# Side-chain swaps in a minibinder against a flavin reductase-like protein

The binder covers a surface made largely of loops, with short stretches of strand and helix, on a flavin reductase-like domain-containing protein from Bacillaceae. This surface presents two adjacent acidic residues, an arginine and several nonpolar side chains. The binder, 69 residues long, meets it with its first two helices.

Target sequence: MDIDVQSMTRRERYLLLANLIVPRPIAWVTSMGEDGTINAAPFSFFNVMSATPPVLGFSVGGWKDTVRNILATKEYVINIVPEEQAEAMNITAIEFPSGESELPHAGLTVVPSRCVRVPAIAQSPIHIECRYRDMIKLAAEGKENYWVMGDVVHVGIDDAVWDNGRIRYDVLKPLGRLGGSWYTRIGEQTLLSMKRISYADWKEERR

Starting binder sequence: MSPRERVKALRRLAFRAYENGRISEEQYREIMALGIEFQYFDEDELEALVRALARMLVKLGVLTEEEAR

Here is the predicted structure of the unmutated complex.
Amino acid sequence: MDIDVQSMTRRERYLLLANLIVPRPIAWVTSMGEDGTINAAPFSFFNVMSATPPVLGFSVGGWKDTVRNILATKEYVINIVPEEQAEAMNITAIEFPSGESELPHAGLTVVPSRCVRVPAIAQSPIHIECRYRDMIKLAAEGKENYWVMGDVVHVGIDDAVWDNGRIRYDVLKPLGRLGGSWYTRIGEQTLLSMKRISYADWKEERR
Amino acid sequence: MSPRERVKALRRLAFRAYENGRISEEQYREIMALGIEFQYFDEDELEALVRALARMLVKLGVLTEEEAR
């Protein structure tokens, strides 16, 4: 079927795009406000923008504590969500009153970061410490998205998920977001390895 | 004002002092290290933190002793 996106409502476009662009990585962002309150929230509009320079981007819908905190204090941590923390992550997605920390409600604790002042989630095995680089505001029809870009200044990785320069995906078991309320698991049974084929090898094989 | 709200107010003053150049980054880090986990503190811990924050801000010239009472 062919879909005319320009004729859709805002809700219809959101639902369509969120169902098509899957699986998505999840940025579990800790940030700290001017008053020292630590917020935690997950965002699934998230990806690597560049490896050199090392830049990650994620989007926040609307003006939330996370955006306010990041613009004020210029630092944050992206925590990778392992499957075992799925329920805790989902609790941090609740829209608690502004100025309230999600962390105690989710049963989560924090550990100090190495380079930034914002602490990381203790229960996450991977902590990506970021400094605010820039933000792009995308707005139409009364909806706003803030695409936040940050420089990666430090990465902490639990040894249990790290093996000689590689992540053990069957141990980490990161959550992937799908459309609606669906998530996908990653583990031993869902991994597929494929070698890249160079043009030289391709040409040799076809001789 | 509750001890929790008092902690938030004192931390906000510290941030503003740092942002305005009245205290150094090192001084600001020392203040933030005092009870960074205050979201988990009970009332007694919060009251102790209020006193510690107020003393440090007076020492650094951000508050007067009268303002800290």
């Amino acid at each position: 079927m062919d879909i005319d996106v320009q004729s859709m409502t805002r809700r219809e476009r959101y639902l369509l795009l969120a169902n098509l662009i899957v699986p998505r990585p999840i940025a579990w962002v800790t940030s700290m406000g001017e008053d020292g309150t630590i917020n935690a929230a997950p965002f699934s509009f998230f990806n690597v923008m560049s490896a050199t320079p090392p830049v990650l981007g994620f989007s926040v819908g609307g003006w939330k504590d996370t955006v306010r905190n990041i613009l004020a204090t210029k630092e944050y941590v992206i925590n990778i969500v392992p499957e075992e923390q799925a329920e805790a992550m989902n609790i941090t997605a609740i829209e608690f009153p502004s100025g309230e920390s999600e962390l105690p409600h989710a049963g989560l604790t924090v550990v100090p970061s190495r380079c930034v002042r914002v602490p990381a989630i203790a229960q996450s095995p991977i902590h990506i410490e970021c400094r605010y680089r820039d933000m792009i505001k995308l707005a139409a029809e009364g909806k706003e998205n803030y695409w936040v870009m940050g420089d990666v200044v430090h990465v902490g990785i639990d040894d249990a998920v790290w093996d000689n320069g590689r992540i053990r995906y069957d141990v980490l078991k990161p959550l992937g977001r799908l459309g609606g309320s669906w998530y996908t698991r990653i583990g031993e049974q869902t991994l597929l390895s494929m070698k890249r084929i160079s043009y030289a090898d391709w040409k040799e094989e076809r001789r | 004002m509750s001890p929790r709200e008092r902690v938030k107010a004192l931390r906000r003053l510290a941030f503003r002092a740092y942002e305005n150049g009245r205290i150094s980054e090192e001084q600001y880090r020392e203040i933030m290290a005092l009870g960074i986990e205050f979201q988990y503190f009970d009332e007694d811990e919060l009251e102790a933190l209020v006193r510690a924050l107020a003393r440090m801000l007076v020492k650094l010239g951000v508050l007067t002793e009268e303002e800290a009472r």

All structures and effects on binding described here are computed estimates rather than measurements. Each trial makes one or more swaps in the running best, which is initially the starting binder, and swaps are carried forward only where stated.

## 1. F38K

With F38K, the binder is predicted to bind much less tightly. F38, on helix 2, rests against target G36, whereas the lysine variant cannot be placed reliably on the target. Glycine leaves its backbone accessible to a flat ring, and a flexible, charged side chain is probably a poor substitute.

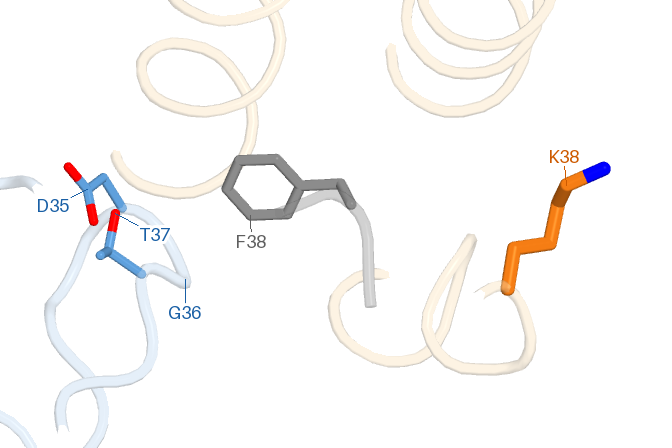
F38K overlaid on the earlier pose, with the old side chain in gray, the new one in orange and target D35, G36 and T37 in blue. The close-ups each come from a single predicted structure, whose polar contacts are dashed; the text counts only contacts that most of the models share.

## 2. E25Q

Compared with the running best, the binder carrying E25Q shows a large loss of predicted affinity. E25, on helix 2, only grazes target R117, yet its neutral counterpart leaves the binding mode uncertain. So slight a contact hardly explains the loss, although the negative charge may attract the arginine from a distance.

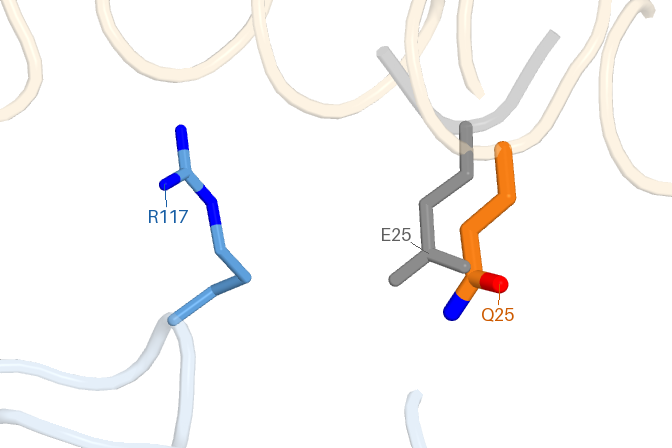
E25Q beside target R117.

## 3. R29N, M32T and I36T

If R29N, M32T and I36T are made together, binding is expected to be far poorer. Along helix 2, binder R29 lies against target R117 despite their like charges, binder M32 meets target M32, and I36 meets target P119. The variant has no dependable placement. Two small, polar threonines may weaken the nonpolar contact, but the swaps cannot be judged separately.

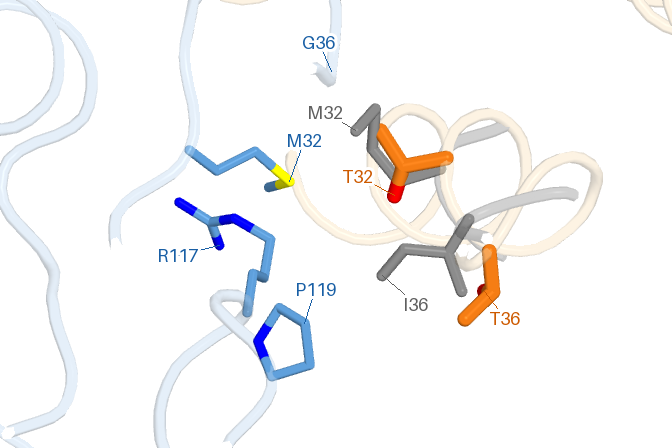
I36T and M32T overlaid on the earlier pose, with target M32, G36, R117 and P119.

## 4. R11Y, R29L and Q39R

The variant with R11Y, R29L and Q39R shows sharply reduced binding in the prediction. Beforehand, binder R11 touches target D35 and R29 touches target R117, while Q39 fits against target I38 and S101 and hydrogen-bonds to the backbone of G36. Afterwards, no well-defined complex emerges. Arginine may be too long for the glutamine's site, though either accompanying swap could contribute.

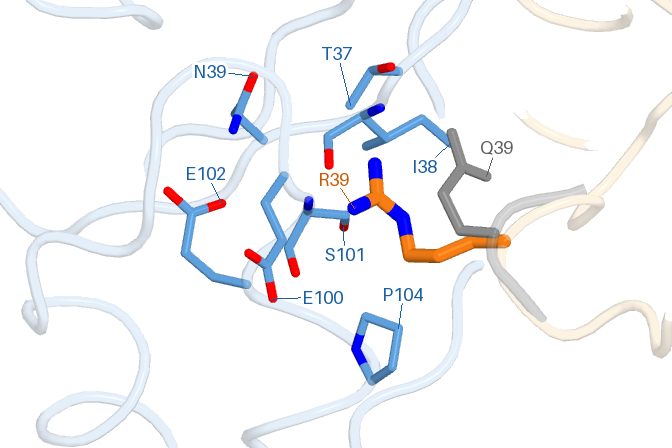
Q39R overlaid on the earlier pose, among target residues including T37, I38, S101 and P104.

## 5. F15Y, Y28N and E37Q

The computed effect of F15Y, Y28N and E37Q on binding is a large reduction. In the running best, F15 lies on target E34 and T73, Y28 on target R117, and E37 on target V110. The variant's position is too uncertain to assign contacts. Removing the ring beside the arginine is one plausible cause, which this trial does not isolate.

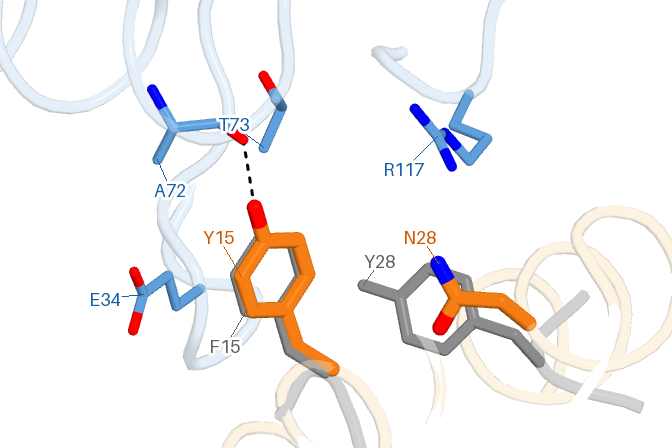
F15Y and Y28N with target E34, A72, T73 and R117.

## 6. Y28R

Y28R seems to hurt predicted binding badly. The helix 2 tyrosine lies against target R117, and without it the binder finds no convincing position. An aromatic ring is a good partner for a guanidinium group, so the swap probably trades a favorable contact for repulsion between positive charges.

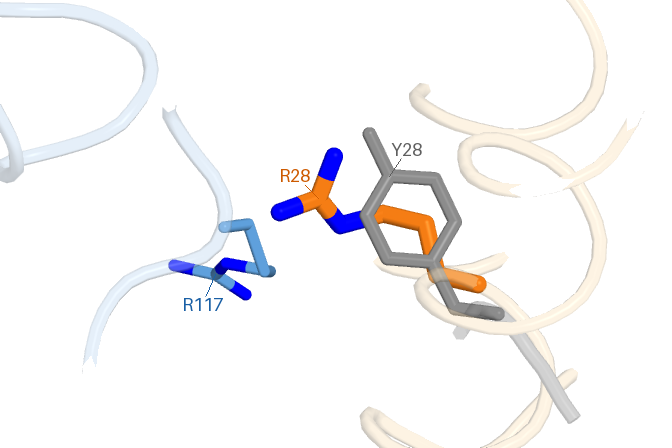
Y28R next to target R117.

## 7. R11I, R16H and E25D

With R11I, R16H and E25D, the binder is predicted to bind much more tightly. On helix 1, I11 keeps the contact with target D35, and H16 replaces a salt bridge to target E34 with a hydrogen bond. On helix 2, the shorter D25 forms a salt bridge with target R117, which E25 only brushes.

Elsewhere, binder R12 gains a salt bridge to target E34, and R29 and Q39 gain hydrogen bonds to the target backbone at C115 and I38, respectively. Binder E37 loses its contact with target V110. The gain may reflect a better polar fit across both helices, with no single swap identifiable as the cause. All three are carried forward in the new running best.

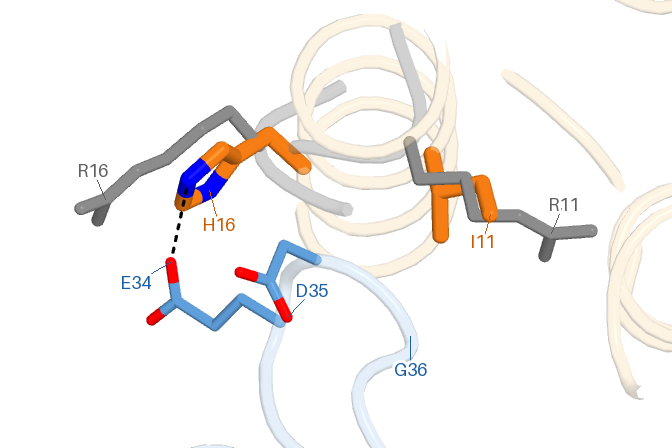
R11I and R16H with target E34, D35 and G36.

## 8. Y28I

Relative to the new running best, the binder carrying Y28I loses predicted affinity. Isoleucine scarcely reaches target R117, which also loses its packing with binder Y18 and its salt bridge with D25. Binder E19 comes close to the similarly charged target E34. The tyrosine may therefore help hold the arginine where neighboring side chains can engage it.

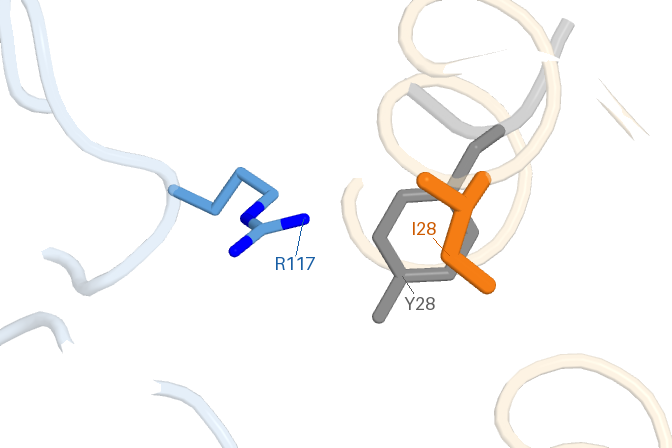
Y28I beside target R117.

## 9. R29K

If R29K is made, binding is expected to be comparable. R29 hydrogen-bonds to the backbone of target C115 but sits near the positive charge of target R117, whereas lysine makes no persistent contact. Losing the bond and relieving the repulsion may roughly cancel. The running best retains R29.

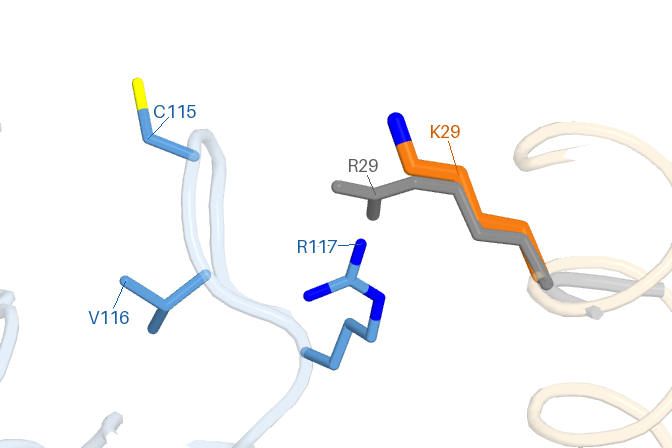
R29K with target C115, V116 and R117.

## 10. E37H

The E37H variant shows improved binding in the prediction. In the running best, E37 on helix 2 has no stable partner on the target, while histidine lightly touches target V110. That contact explains little by itself, though removing a charge beside a nonpolar residue may help. H37 is carried forward.

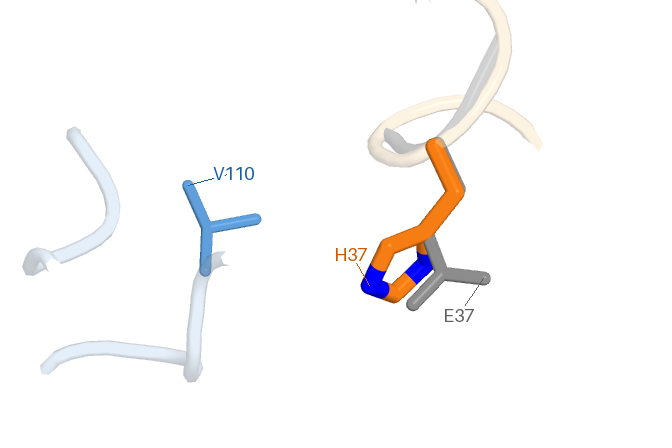
E37H near target V110.

## 11. F15Q, Y18R and F38L

The modelled effect of F15Q, Y18R and F38L on binding is a steep reduction. Three binder rings are removed: F15 from target E34 and T73, F38 from target G36 and T37, and Y18 from target R117, where it both packs and hydrogen-bonds. No reliable arrangement of the complex remains. Lost aromatic surface and a new positive charge near the arginine are both plausible causes.

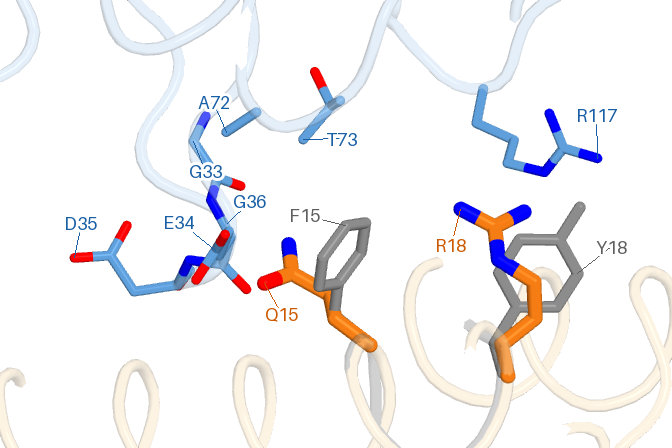
F15Q and Y18R overlaid on the earlier pose, with target residues including E34, A72, T73 and R117.

## 12. M32L

M32L seems to help predicted binding. The binder's methionine contacts only target M32, whereas leucine also reaches target R117. Binder I36 adds a contact with target P112, although Q39 loses its hydrogen bond to target I38 and R29 approaches the positive target R131. The branched, less flexible leucine probably seats helix 2 more snugly. L32 joins the running best.

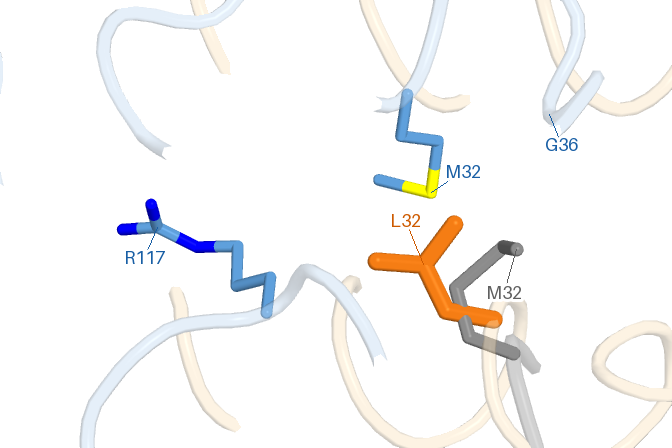
Binder M32L with target M32, G36 and R117.

## 13. K8H, R29H and L32M

With K8H, R29H and L32M, the binder is predicted to bind far less tightly. H8 still touches target D35, but its hydrogen bond goes to the backbone of that residue instead of target G99. H29 lacks the bond to target C115 and only skims R117, while the restored methionine hardly meets target M32 or R117.

Binder H37 gains a hydrogen bond to the backbone of target V110. However, target E34 loses its packing with R12 and its bond with H16, and Y18 no longer packs against target R117. Giving up leucine probably accounts for part of the decline, and the histidines' share is unresolved.

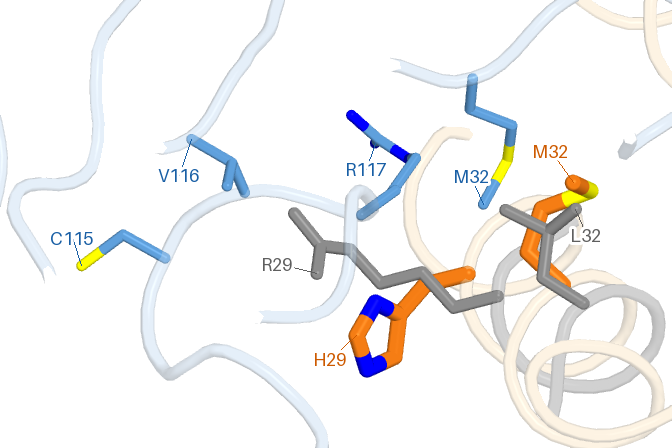
R29H and L32M with target M32, C115, V116 and R117.

## 14. Y28V

Against the running best, the binder carrying Y28V shows a large drop in computed affinity. Valine makes only marginal contact with target R117, where tyrosine packs. On helix 1, R12 loses its packing and salt bridge with target E34, gaining a backbone hydrogen bond instead. H16 also loses its bond to that glutamate, and binder E19 draws near it. As with isoleucine, a branched aliphatic side chain seems unable to replace the ring.

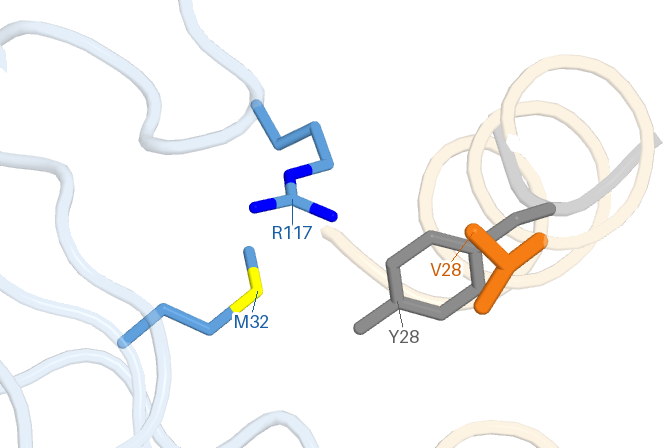
Y28V with target M32 and R117.

## 15. L32N

If L32N is made, binding is expected to be much poorer. Asparagine retains little of leucine's contact with target M32 and R117. Binder Y18 also loses its hydrogen bond and packing with target R117, and Y40 loses contact with target L103. A polar amide is probably ill suited to a site bordered by methionine.

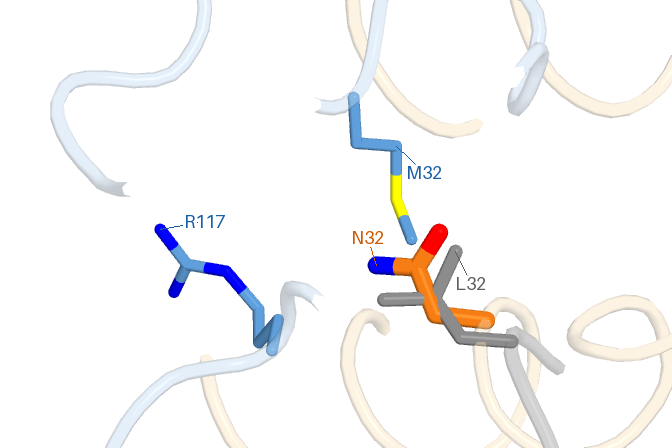
L32N with target M32 and R117.

## 16. R12N

The R12N variant shows greatly reduced binding in the prediction. R12 extends from helix 1 to lie against target E34 and D35, forming salt bridges with both. With asparagine, the binder has no clearly defined position. The short, neutral side chain presumably lacks both the reach and the charge to engage this acidic loop.

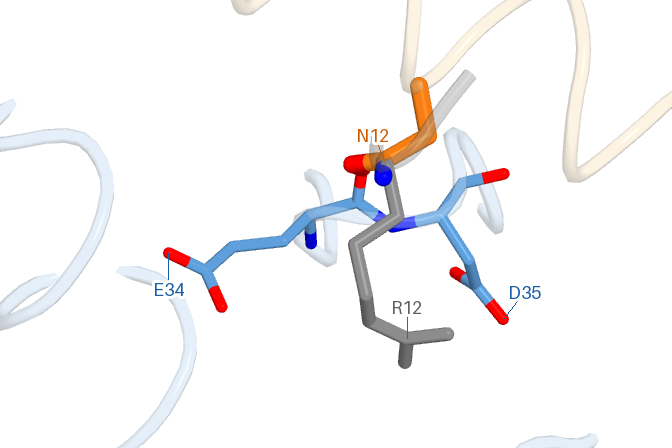
R12N beside target E34 and D35.

## 17. L32A

The predicted effect of L32A on binding is a reduction. Alanine keeps neither of leucine's contacts with target M32 and R117, and packing is also lost between Y18 and target R117 and between Y40 and target L103. The penalty is milder than with asparagine, suggesting that a gap here is better tolerated than a polar group.

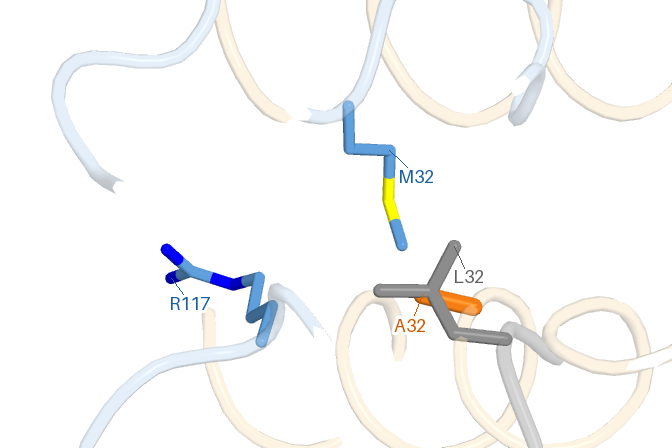
L32A with target M32 and R117.

## The final design

The best design overall comes from trial 12 and carries R11I, R16H, E25D, M32L and E37H. It is predicted to bind far better than the starting binder, and its interface is modelled with confidence.

Final binder sequence: MSPRERVKALIRLAFHAYENGRISDEQYREILALGIHFQYFDEDELEALVRALARMLVKLGVLTEEEAR

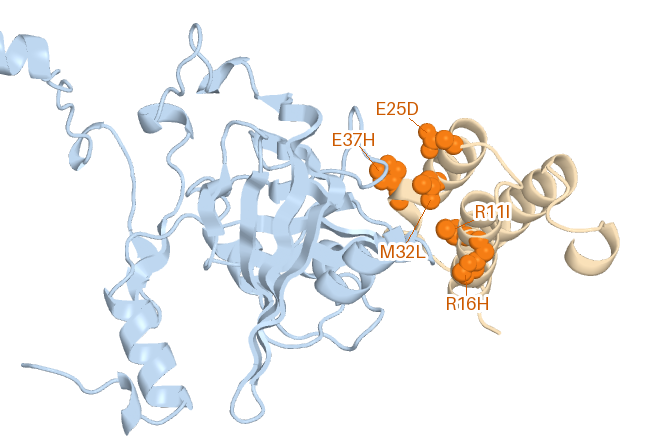
The final complex, with the target in pale blue, the binder in pale orange and the side chains that differ from the start as orange spheres.

## What the target wants from a binder

At the target's acidic E34 and D35, the predictions favor a long, positive side chain at binder position 12, where arginine bridges both. K8, I11, F15 and H16 also contact this loop, although I11 and H16 are supported only as a group with D25.

Around target R117, the favored arrangement is an aromatic ring at binder position 28 and an acid at 25, with Y18 adding packing and a hydrogen bond. Position 32 calls for a substantial nonpolar side chain, with leucine preferred to methionine. Position 29 accepts lysine about as well as arginine.

Further along helix 2, the predictions prefer histidine to glutamate at 37 and phenylalanine to lysine at 38. I36 covers target P112 and P119, while Q39 and Y40 hydrogen-bond to the target backbone, though none of these three is tested alone.

The swaps to avoid, on these predictions, are those that neutralize position 12 or 25, put a positive charge at 28 or 38, replace the ring at 28 with a branched aliphatic side chain, or make position 32 small or polar.